# Side-chain changes in a minibinder designed against a replication factor C C-terminal domain-containing protein

The target was a replication factor C C-terminal domain-containing protein from Mesangiospermae.

Target sequence: MSNRVLYICKEEGIHLDAEGLSTLSTISQGDLRRAITYLQSAARLFGSSISSKDLISVSGIVPAEVVEALLKACKSGNFDLANKEVNNFIAEGYPVSQMLTQLFEAIVEEKDISDEQKARISKKLGEADKCLVDGADEYLQLLAVVSNTIQALCNMPEGFA

Starting binder sequence: SKKMKREARKLIKISIKDFLKVKKRVKKMLKDGEDKYEVMSFWERAKRFFIRLLGFLADILDQ

Predicted structure:
Amino acid sequence: MSNRVLYICKEEGIHLDAEGLSTLSTISQGDLRRAITYLQSAARLFGSSISSKDLISVSGIVPAEVVEALLKACKSGNFDLANKEVNNFIAEGYPVSQMLTQLFEAIVEEKDISDEQKARISKKLGEADKCLVDGADEYLQLLAVVSNTIQALCNMPEGFA
Amino acid sequence: SKKMKREARKLIKISIKDFLKVKKRVKKMLKDGEDKYEVMSFWERAKRFFIRLLGFLADILDQ
């Protein structure tokens, strides 16, 4: 792992000291793909000189491609595909609370999602976040959010009034 | 009431614009070399604030 990480740092112009390399190994749990994700996220947020603190701060961040895959599944209306993406996310061990806020940001920036759809999805995101604080199951809460998001994006033509 | 629903829709639009302004401010603070840990903490709190605000406004639409 260390030689591959140092090679990537050289190719990307990233400076990572020995303490940073040790921290990266610990938080990635030996998974090179996760280590590269943390490194790239930290570089994007904090610049080319990356500290242990920078790596710790990004260790809970969900990769953009994982967030986009879940959103794409929701936009397709395919519950089976969305469920597969939820299972993949849970298996990776990222915090659901972090996925909720990153999904919110992605939804707000979608130009083909109406302001009312964004608000309705935000309601469920807030409810799920509150439930997680109260100790609710992460997997079930993320499934509930995904189900609500699909319903909001595939809503009825006239609404309910 | 229809009047309350109209106001909620207006406030949803404003809130989305304000969120995007906050995002731009956060990007500027990071570029300007502010304390990056404090800026990211602020950004996480801001996202949660707007989630709650938009959810509250959505409840009004469903009345």
């Amino acid at each position: 792992m260390s030689n591959r990480v140092l090679y990537i740092c050289k190719e990307e112009g990233i400076h990572l000291d020995a303490e940073g390399l040790s921290t990266l190994s610990t938080i990635s749990q030996g998974d090179l793909r996760r280590a590269i994700t943390y490194l790239q996220s930290a570089a994007r947020l904090f610049g080319s000189s990356i500290s242990s603190k920078d790596l710790i701060s990004v260790s809970g961040i969900v990769p953009a491609e994982v967030v986009e895959a879940l959103l794409k599944a929701c936009k397709s209306g395919n519950f089976d595909l969305a469920n597969k993406e939820v299972n993949n996310f849970i298996a990776e061990g990222y915090p659901v609370s972090q996925m909720l806020t990153q999904l919110f940001e992605a939804i707000v920036e979608e130009k083909d999602i109406s302001d009312e759809q964004k608000a309705r999805i935000s309601k469920k995101l807030g409810e799920a976040d509150k439930c997680l604080v109260d100790g609710a199951d992460e997997y079930l809460q993320l499934l509930a959010v995904v189900s609500n998001t699909i319903q909001a994006l595939c809503n009825m033509p006239e609404g309910f009034a | 009431s229809k009047k309350m629903k109209r106001e909620a829709r207006k406030l949803i639009k404003i809130s989305i614009k304000d969120f995007l302004k906050v995002k731009k401010r956060v990007k500027k603070m990071l570029k300007d070399g502010e304390d990056k840990y404090e800026v990211m903490s602020f950004w996480e709190r801001a996202k949660r604030f707007f989630i709650r605000l938009l959810g509250f406004l959505a409840d009004i639409l469903d009345q």

All structures and binding outcomes described here were computed, not measured.

## Candidate 1: Asp35 to asparagine, Leu54 to alanine

The binder received asparagine in place of Asp35 and alanine in place of Leu54, and computed binding went down sharply. Asp35, in the loop between the binder's two helices, had no steady contact with the target. Leu54, on the second helix, had packed against target Phe104, Ala119 and Ser122. No reliable complex could be modelled for the candidate. Alanine would leave that largely nonpolar patch underfilled, a plausible cause, although this pair alone could not establish it. The starting design remained the parent sequence.

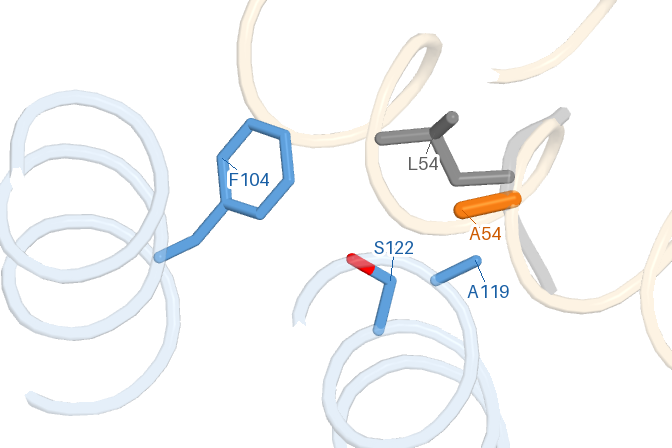
Alanine (orange) in place of binder Leu54 (gray), laid onto the earlier pose, with target Phe104, Ala119 and Ser122 in blue. In every panel, a dashed line is a polar contact in that particular model; only those that persist from model to model count as bonds in the text.

## Candidate 2: Lys36 to glutamate

With glutamate in place of Lys36, on the binder's second helix, the modelled interaction got weaker. The lysine had rested against target Phe46, whereas the glutamate hydrogen-bonded to target Ser25 in a shifted pose. Binder Tyr37 reached target Met1, Ser2 and Val5, but binder Lys47 and Arg48 left target Thr101, and Arg48 lost its salt bridge to target Asp129. The new contacts apparently did not compensate, and the change was dropped.

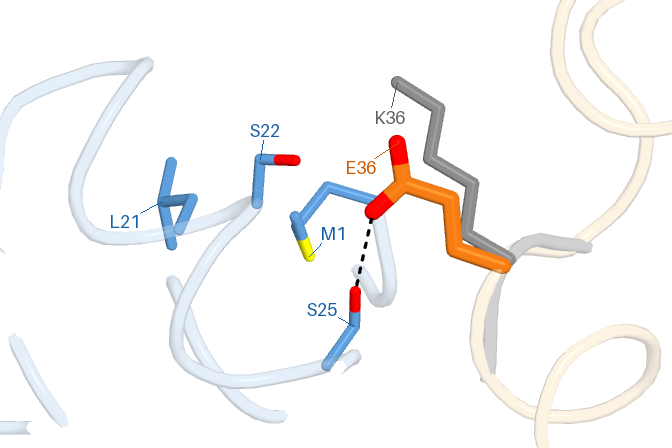
Glutamate in place of binder Lys36 near target Met1, Leu21, Ser22 and Ser25, with the old binder laid onto the new pose.

## Candidate 3: Glu44 to serine

Serine in place of Glu44 underperformed the parent sequence in silico. From the binder's second helix, the glutamate had hydrogen-bonded to target Thr101; the much shorter serine lay against target Gln29 as the binder moved. Binder Tyr37 and Lys47 found new partners, but binder Arg48 lost target Thr101 and Asp129, and binder Phe50 left target Phe104. The glutamate's reach may have helped hold the helix in register, and it was retained.

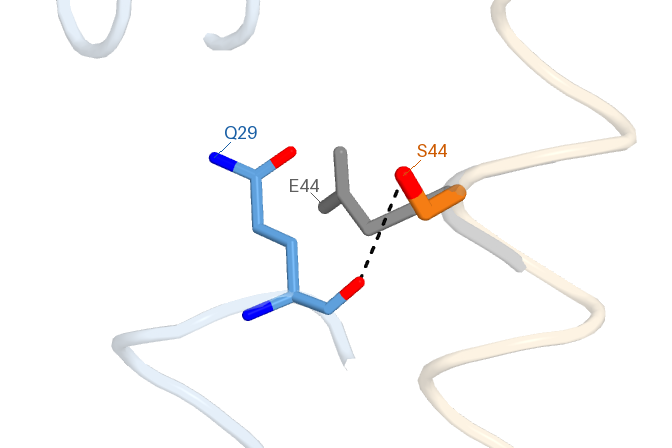
Serine in place of binder Glu44 beside target Gln29, with the old binder laid onto the new pose.

## Candidate 4: Ile16 to histidine, Ile51 to valine

Histidine in place of Ile16, together with valine in place of Ile51, had a strongly negative predicted effect. Ile16, on the binder's first helix, had packed against target Asp115 and Lys118, and Ile51, on the second, against target Thr101, Phe104 and Leu125. The candidate had no dependable placement on the target. Either the more polar histidine or the smaller valine could have spoiled the nonpolar fit, and neither was kept.

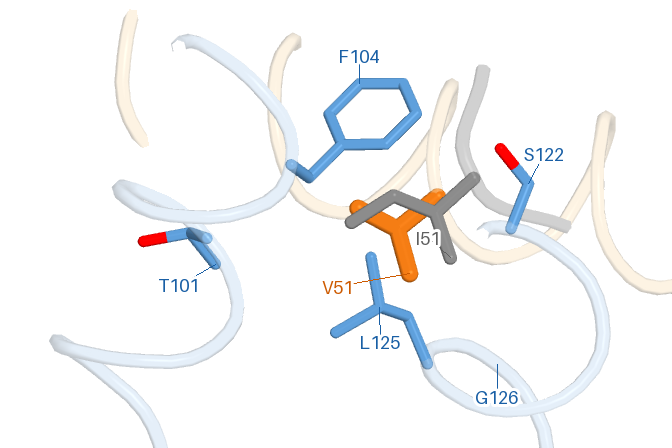
Valine in place of binder Ile51, with target Thr101, Phe104, Ser122, Leu125 and Gly126.

## Candidate 5: Trp43 to leucine, Leu61 to valine

Leucine in place of Trp43 and valine in place of Leu61 left computed binding essentially unchanged. Both sites lay on the binder's second helix. Leucine did not sustain the tryptophan's contact with target Glu105, and where Leu61 had packed on target Glu116, valine only grazed Glu116 and Arg120. Binder Tyr37 gained contact with target Phe46 and Asp54. Either the lost contacts mattered little or the gains offset them. The parent sequence was retained.

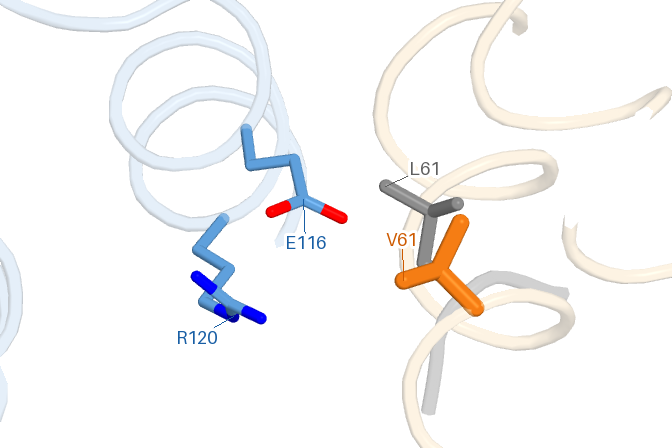
Valine in place of binder Leu61, with target Glu116 and Arg120.

## Candidate 6: Arg48 to glutamine, Asp59 to lysine

The modelled interaction became much weaker with glutamine in place of Arg48 and lysine in place of Asp59, both on the binder's second helix. Arg48 had packed on target Thr101 and paired with target Asp129, while Asp59 had paired with target Lys123. No credible binding mode emerged. Glutamine removed the charge needed for the first salt bridge, and lysine would set like charges together at the second, but their separate effects were unresolved. Both were discarded.

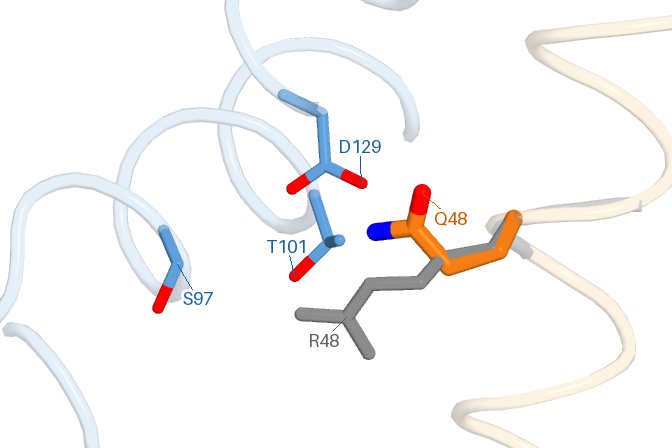
Glutamine in place of binder Arg48, laid onto the earlier pose, with target Ser97, Thr101 and Asp129.

## Candidate 7: Phe19 to tyrosine, Arg48 to aspartate

Tyrosine in place of Phe19, combined with aspartate in place of Arg48, was expected to hurt binding severely. Phe19, on the binder's first helix, had packed against target Phe104 and Val108, and Arg48 had formed the salt bridge to target Asp129. The complex could not be modelled with confidence. A hydroxyl at a hydrophobic patch and an acid facing another acid were both plausible liabilities. Neither change was carried forward.

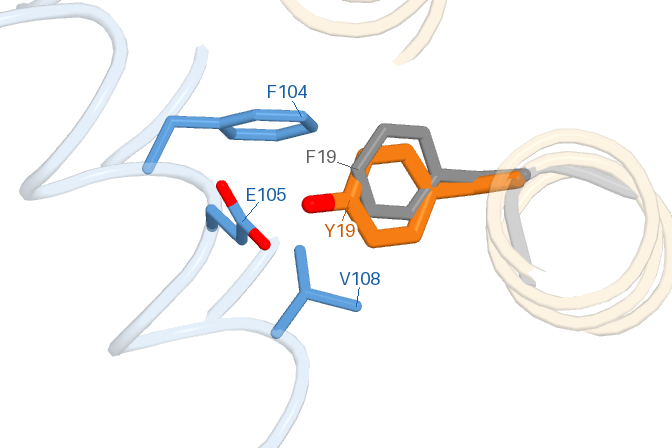
Tyrosine in place of binder Phe19, laid onto the earlier pose, with target Phe104, Glu105 and Val108.

## Candidate 8: Leu54 to glutamine

Glutamine in place of binder Leu54 sent computed binding steeply down. The leucine's packing against target Phe104, Ala119 and Ser122 gave way to a complex with no trustworthy pose. Glutamine is similar in bulk but carries an amide that is costly to bury without hydrogen-bonding partners. Together with candidate 1, this suggested that the site needed a side chain both nonpolar and large enough to fill it. Leu54 stayed.

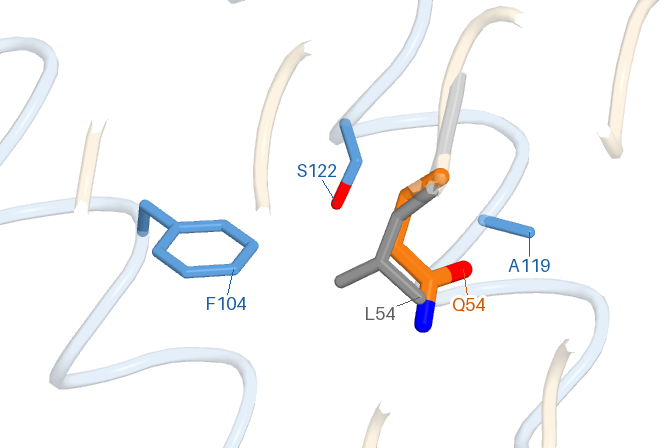
Glutamine in place of binder Leu54, with target Phe104, Ala119 and Ser122.

## Candidate 9: Lys47 to tryptophan

For tryptophan in place of Lys47, on the binder's second helix, the predicted effect was negative. The ring kept the lysine's contact with target Thr101 and added target Leu100, while binder Ile51 and Gly55 engaged target Ser122. However, binder Arg48 came off Thr101 and binder Phe50 off target Phe104. The bulky indole may have gained its own contacts at its neighbors' expense. It was not adopted.

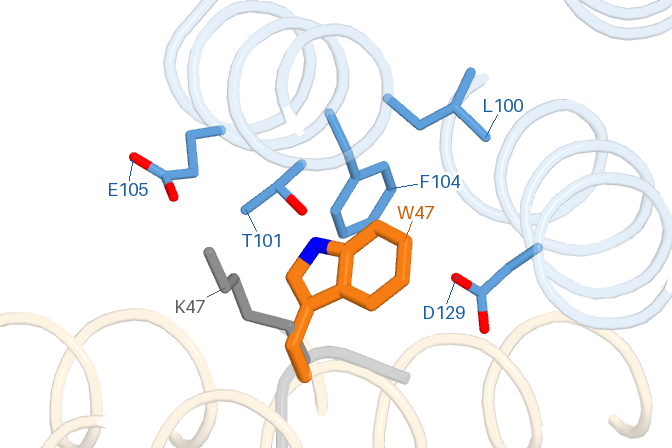
Tryptophan in place of binder Lys47, with target Leu100, Thr101, Phe104, Glu105 and Asp129.

## Candidate 10: Lys27 to glutamate, Trp43 to phenylalanine

With glutamate in place of Lys27 and phenylalanine in place of Trp43, the modelled interaction got stronger. Position 27, on the binder's first helix, made no steady target contact in either form. Phenylalanine preserved the packing on target Glu105 that leucine had lost in candidate 5, and binder Lys47 newly reached target Phe104. The smaller ring may have allowed a closer fit, but neither change was tested alone. Both entered the parent sequence.

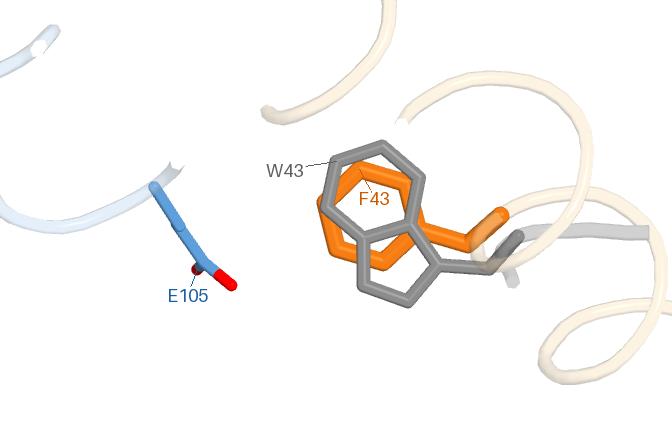
Phenylalanine in place of binder Trp43, with target Glu105.

## Candidate 11: Arg25 to methionine, Lys36 to glutamate

Methionine in place of Arg25 with glutamate in place of Lys36 underperformed the new parent sequence by a wide margin in silico. Neither residue at position 25, on the binder's first helix, steadily touched the target. Lys36 had packed on target Phe46 and hydrogen-bonded to its backbone, which glutamate, lacking a donor group, could not do. It lay against target Ser22 instead, and binder Tyr37 lost target Lys53 and Asp54. Candidate 2 made the glutamate the likelier cause. Both changes were dropped.

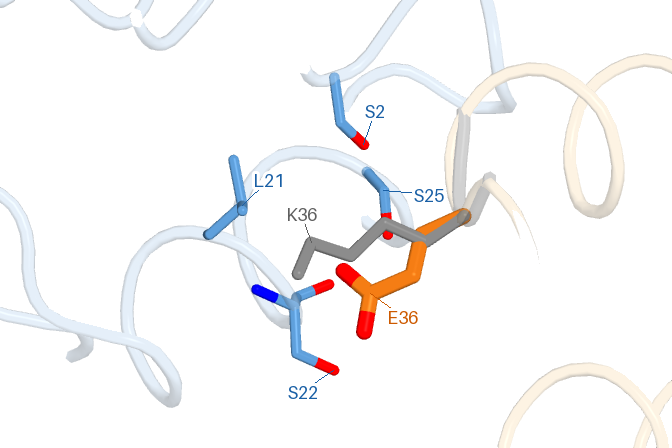
Glutamate in place of binder Lys36 near target Ser2, Leu21, Ser22 and Ser25, with the old binder laid onto the new pose.

## Candidate 12: Phe19 to tyrosine

On its own, tyrosine in place of binder Phe19 had a large negative predicted effect. The ring still packed on target Phe104 and Val108, but the pose moved. Binder Lys23 lost its salt bridge to target Glu105, and binder Lys36 left target Phe46 for Ser22. The site apparently accommodated the added hydroxyl poorly, so this change might also have accounted for much of the result of candidate 7. Phe19 was retained.

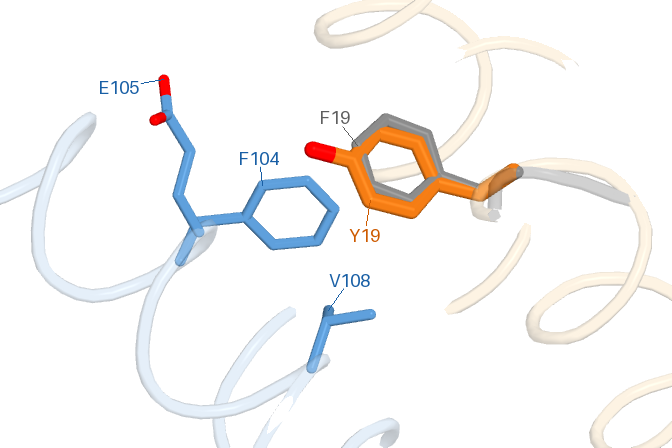
Tyrosine in place of binder Phe19 near target Phe104, Glu105 and Val108, with the old binder laid onto the new pose.

## Candidate 13: Asp35 to asparagine

Computed binding went up with asparagine alone in place of Asp35. This binder loop residue still made no steady target contact. Nearby, binder Leu30 and Met40 packed on target Leu45 and Phe46, respectively, and binder Lys36 paired with target Asp54; farther away, binder Asp62 lost its salt bridge to target Lys123. Any benefit was presumably indirect, perhaps through removal of a negative charge next to Lys36. The result also pointed to the alanine as the liability in candidate 1. Asn35 joined the parent sequence.

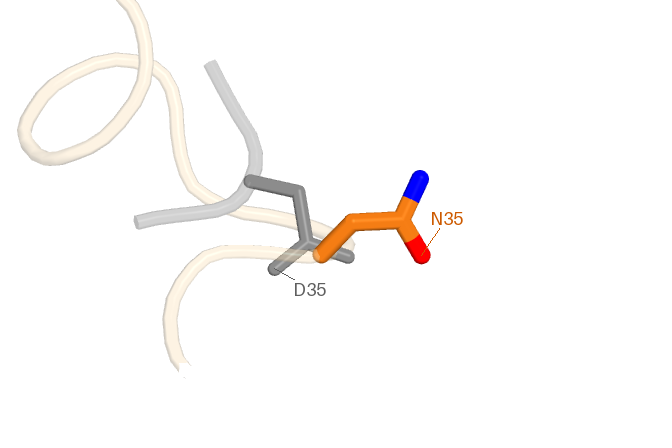
Asparagine in place of binder Asp35, with no target residue close enough to be drawn.

## Candidate 14: Arg52 to tyrosine

Tyrosine in place of Arg52, on the binder's second helix, outperformed the parent sequence in silico. The arginine had no steady partner on the target. The tyrosine packed against target Gly126 and Lys130 and hydrogen-bonded to target Asp129, while binder Asp62 regained target Lys123. Glycine leaves room on a helix surface for a flat ring, and here, unlike at position 19, an acceptor probably made the hydroxyl an asset. The change was carried forward.

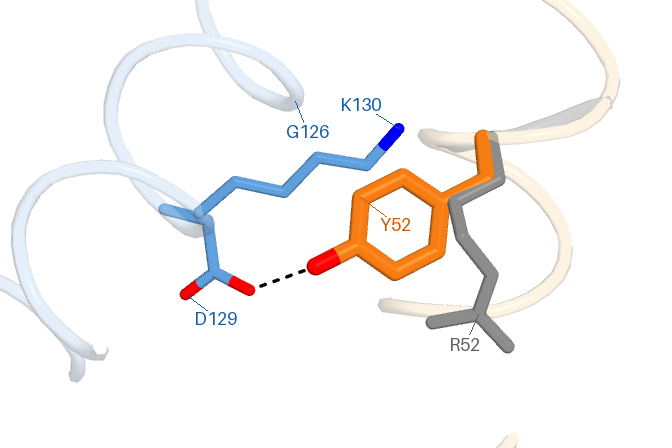
Tyrosine in place of binder Arg52, with target Gly126, Asp129 and Lys130.

## Candidate 15: Asp62 to asparagine

The predicted effect of asparagine in place of Asp62 was neutral. At the end of the binder's second helix, the aspartate had formed salt bridges with target Arg120 and Lys123; the asparagine hydrogen-bonded to target Glu158 instead. Ion pairs at an exposed edge often contribute little, which may explain the even exchange. The parent sequence kept Asp62.

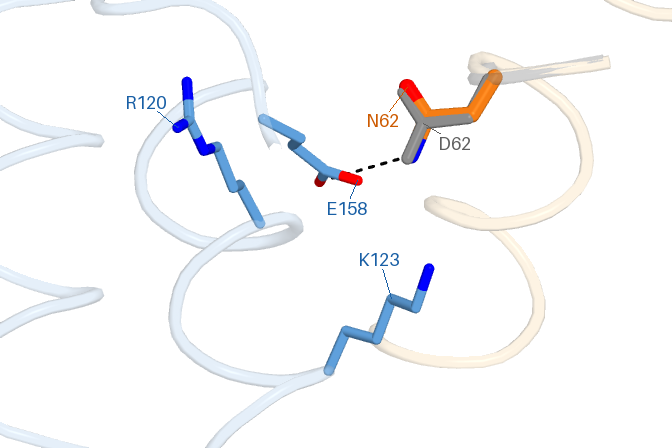
Asparagine in place of binder Asp62, with target Arg120, Lys123 and Glu158.

## Candidate 16: Phe19 to leucine, Met40 to glutamine

Leucine in place of Phe19 and glutamine in place of Met40 were together expected to hurt binding. Leucine held target Phe104 and Val108 but lost the ring's contact with Glu105. Met40, on the binder's second helix, had packed on target Phe46 and Ser57, whereas glutamine only brushed these and the nearby Leu45 and Ile61. Binder Lys47 moved from target Thr101 to Glu105. Looser packing at either site could have been responsible, and neither change was kept.

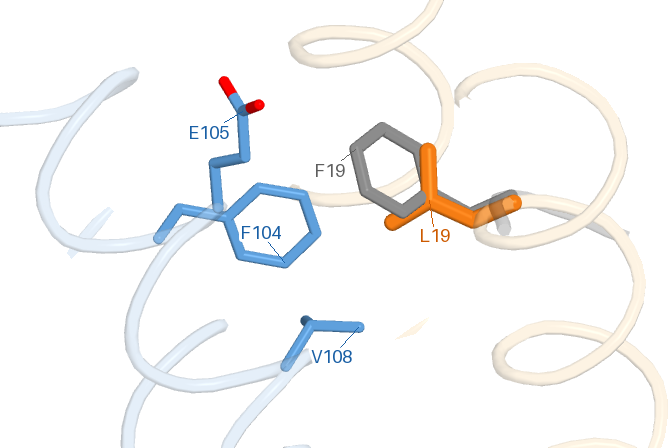
Leucine in place of binder Phe19, with target Phe104, Glu105 and Val108.

## Candidate 17: Leu30 to glycine, Glu44 to methionine

Glycine in place of Leu30 and methionine in place of Glu44 made the modelled interaction far weaker. Leu30, on the binder's first helix, had packed on target Phe46, while glycine made only marginal contact with target Leu45. Methionine lay against target Thr101 without the glutamate's hydrogen bond. Binder Lys47 also lost target Phe104, and binder Arg48 lost Thr101. The missing packing, glycine's low helix propensity and the missing hydrogen bond could each have contributed. The pair was discarded.

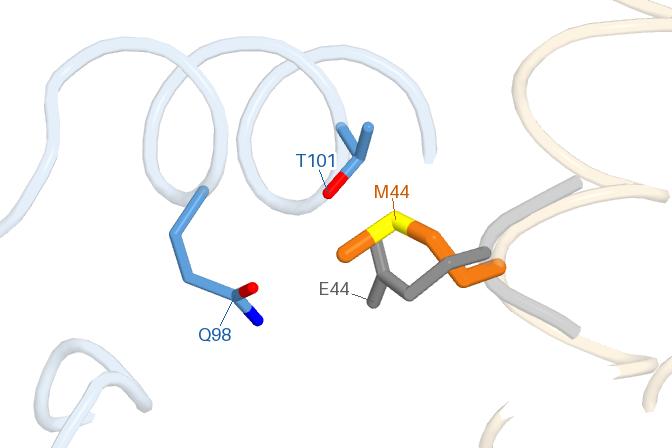
Methionine in place of binder Glu44, with target Gln98 and Thr101.

## Candidate 18: Asp59 to asparagine

Computed binding held roughly level with asparagine in place of binder Asp59. Packing on target Lys123 persisted, with a hydrogen bond replacing the salt bridge, and binder Tyr37 gained a hydrogen bond to target Ser51. A neutral acceptor therefore seemed sufficient here. The parent sequence stayed as it was.

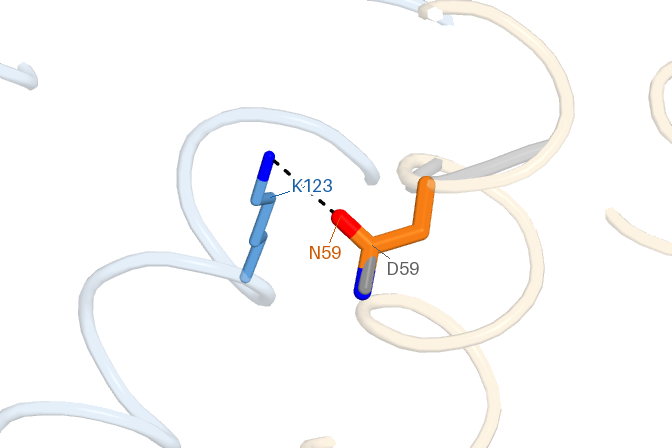
Asparagine in place of binder Asp59, with target Lys123.

## Final design

The best design was candidate 14, which carried glutamate in place of Lys27, asparagine in place of Asp35, phenylalanine in place of Trp43 and tyrosine in place of Arg52. It far outperformed the starting design in silico, and its interface was predicted with confidence.

Final binder sequence: SKKMKREARKLIKISIKDFLKVKKRVEKMLKDGENKYEVMSFFERAKRFFIYLLGFLADILDQ

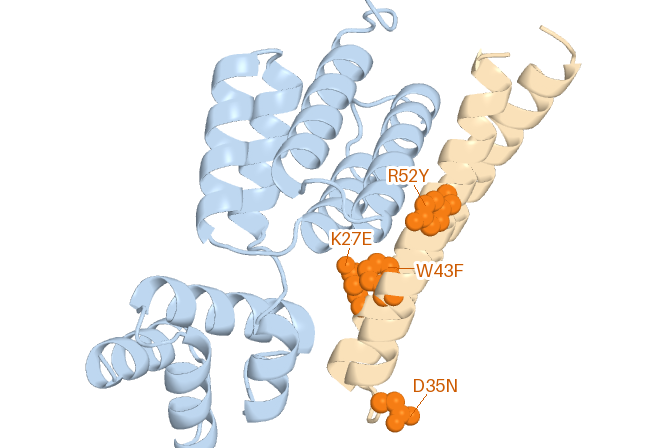
The whole final complex, with the target in pale blue, the binder in pale orange and side chains that differ from the start as orange spheres.

## What the predictions favor

The predictions favored close nonpolar packing around target Phe104, supplied by binder Phe19, Phe50, Ile51 and Leu54. The clearest evidence was for leucine at position 54 and phenylalanine at position 19, where glutamine and tyrosine, respectively, were each very unfavorable alone. A second patch, around target Phe46, was covered by binder Leu30 and Met40, although these were changed only in pairs.

Among the binder's polar positions, the models preferred lysine at 36, near target Phe46 and Asp54, and glutamate at 44, bonded to target Thr101. Binder Arg48 paired with target Asp129 and lost contacts in several weaker candidates, but was never changed alone. Tyrosine at binder position 52 extended the interface over target Gly126, and neutral asparagine was preferred at loop position 35. Phe43 and Glu27 were favored only as a pair, and Glu27 ended up near the like charges of target Glu105 and Glu109, so it should not be assumed helpful. Binder positions 59 and 62 each tolerated asparagine.

The predictions argued against added polarity at binder positions 19 and 54, a small residue at 54, glutamate at 36, serine at 44 and tryptophan at 47. New contacts were favored when they left the packing around target Thr101 and Phe104 intact.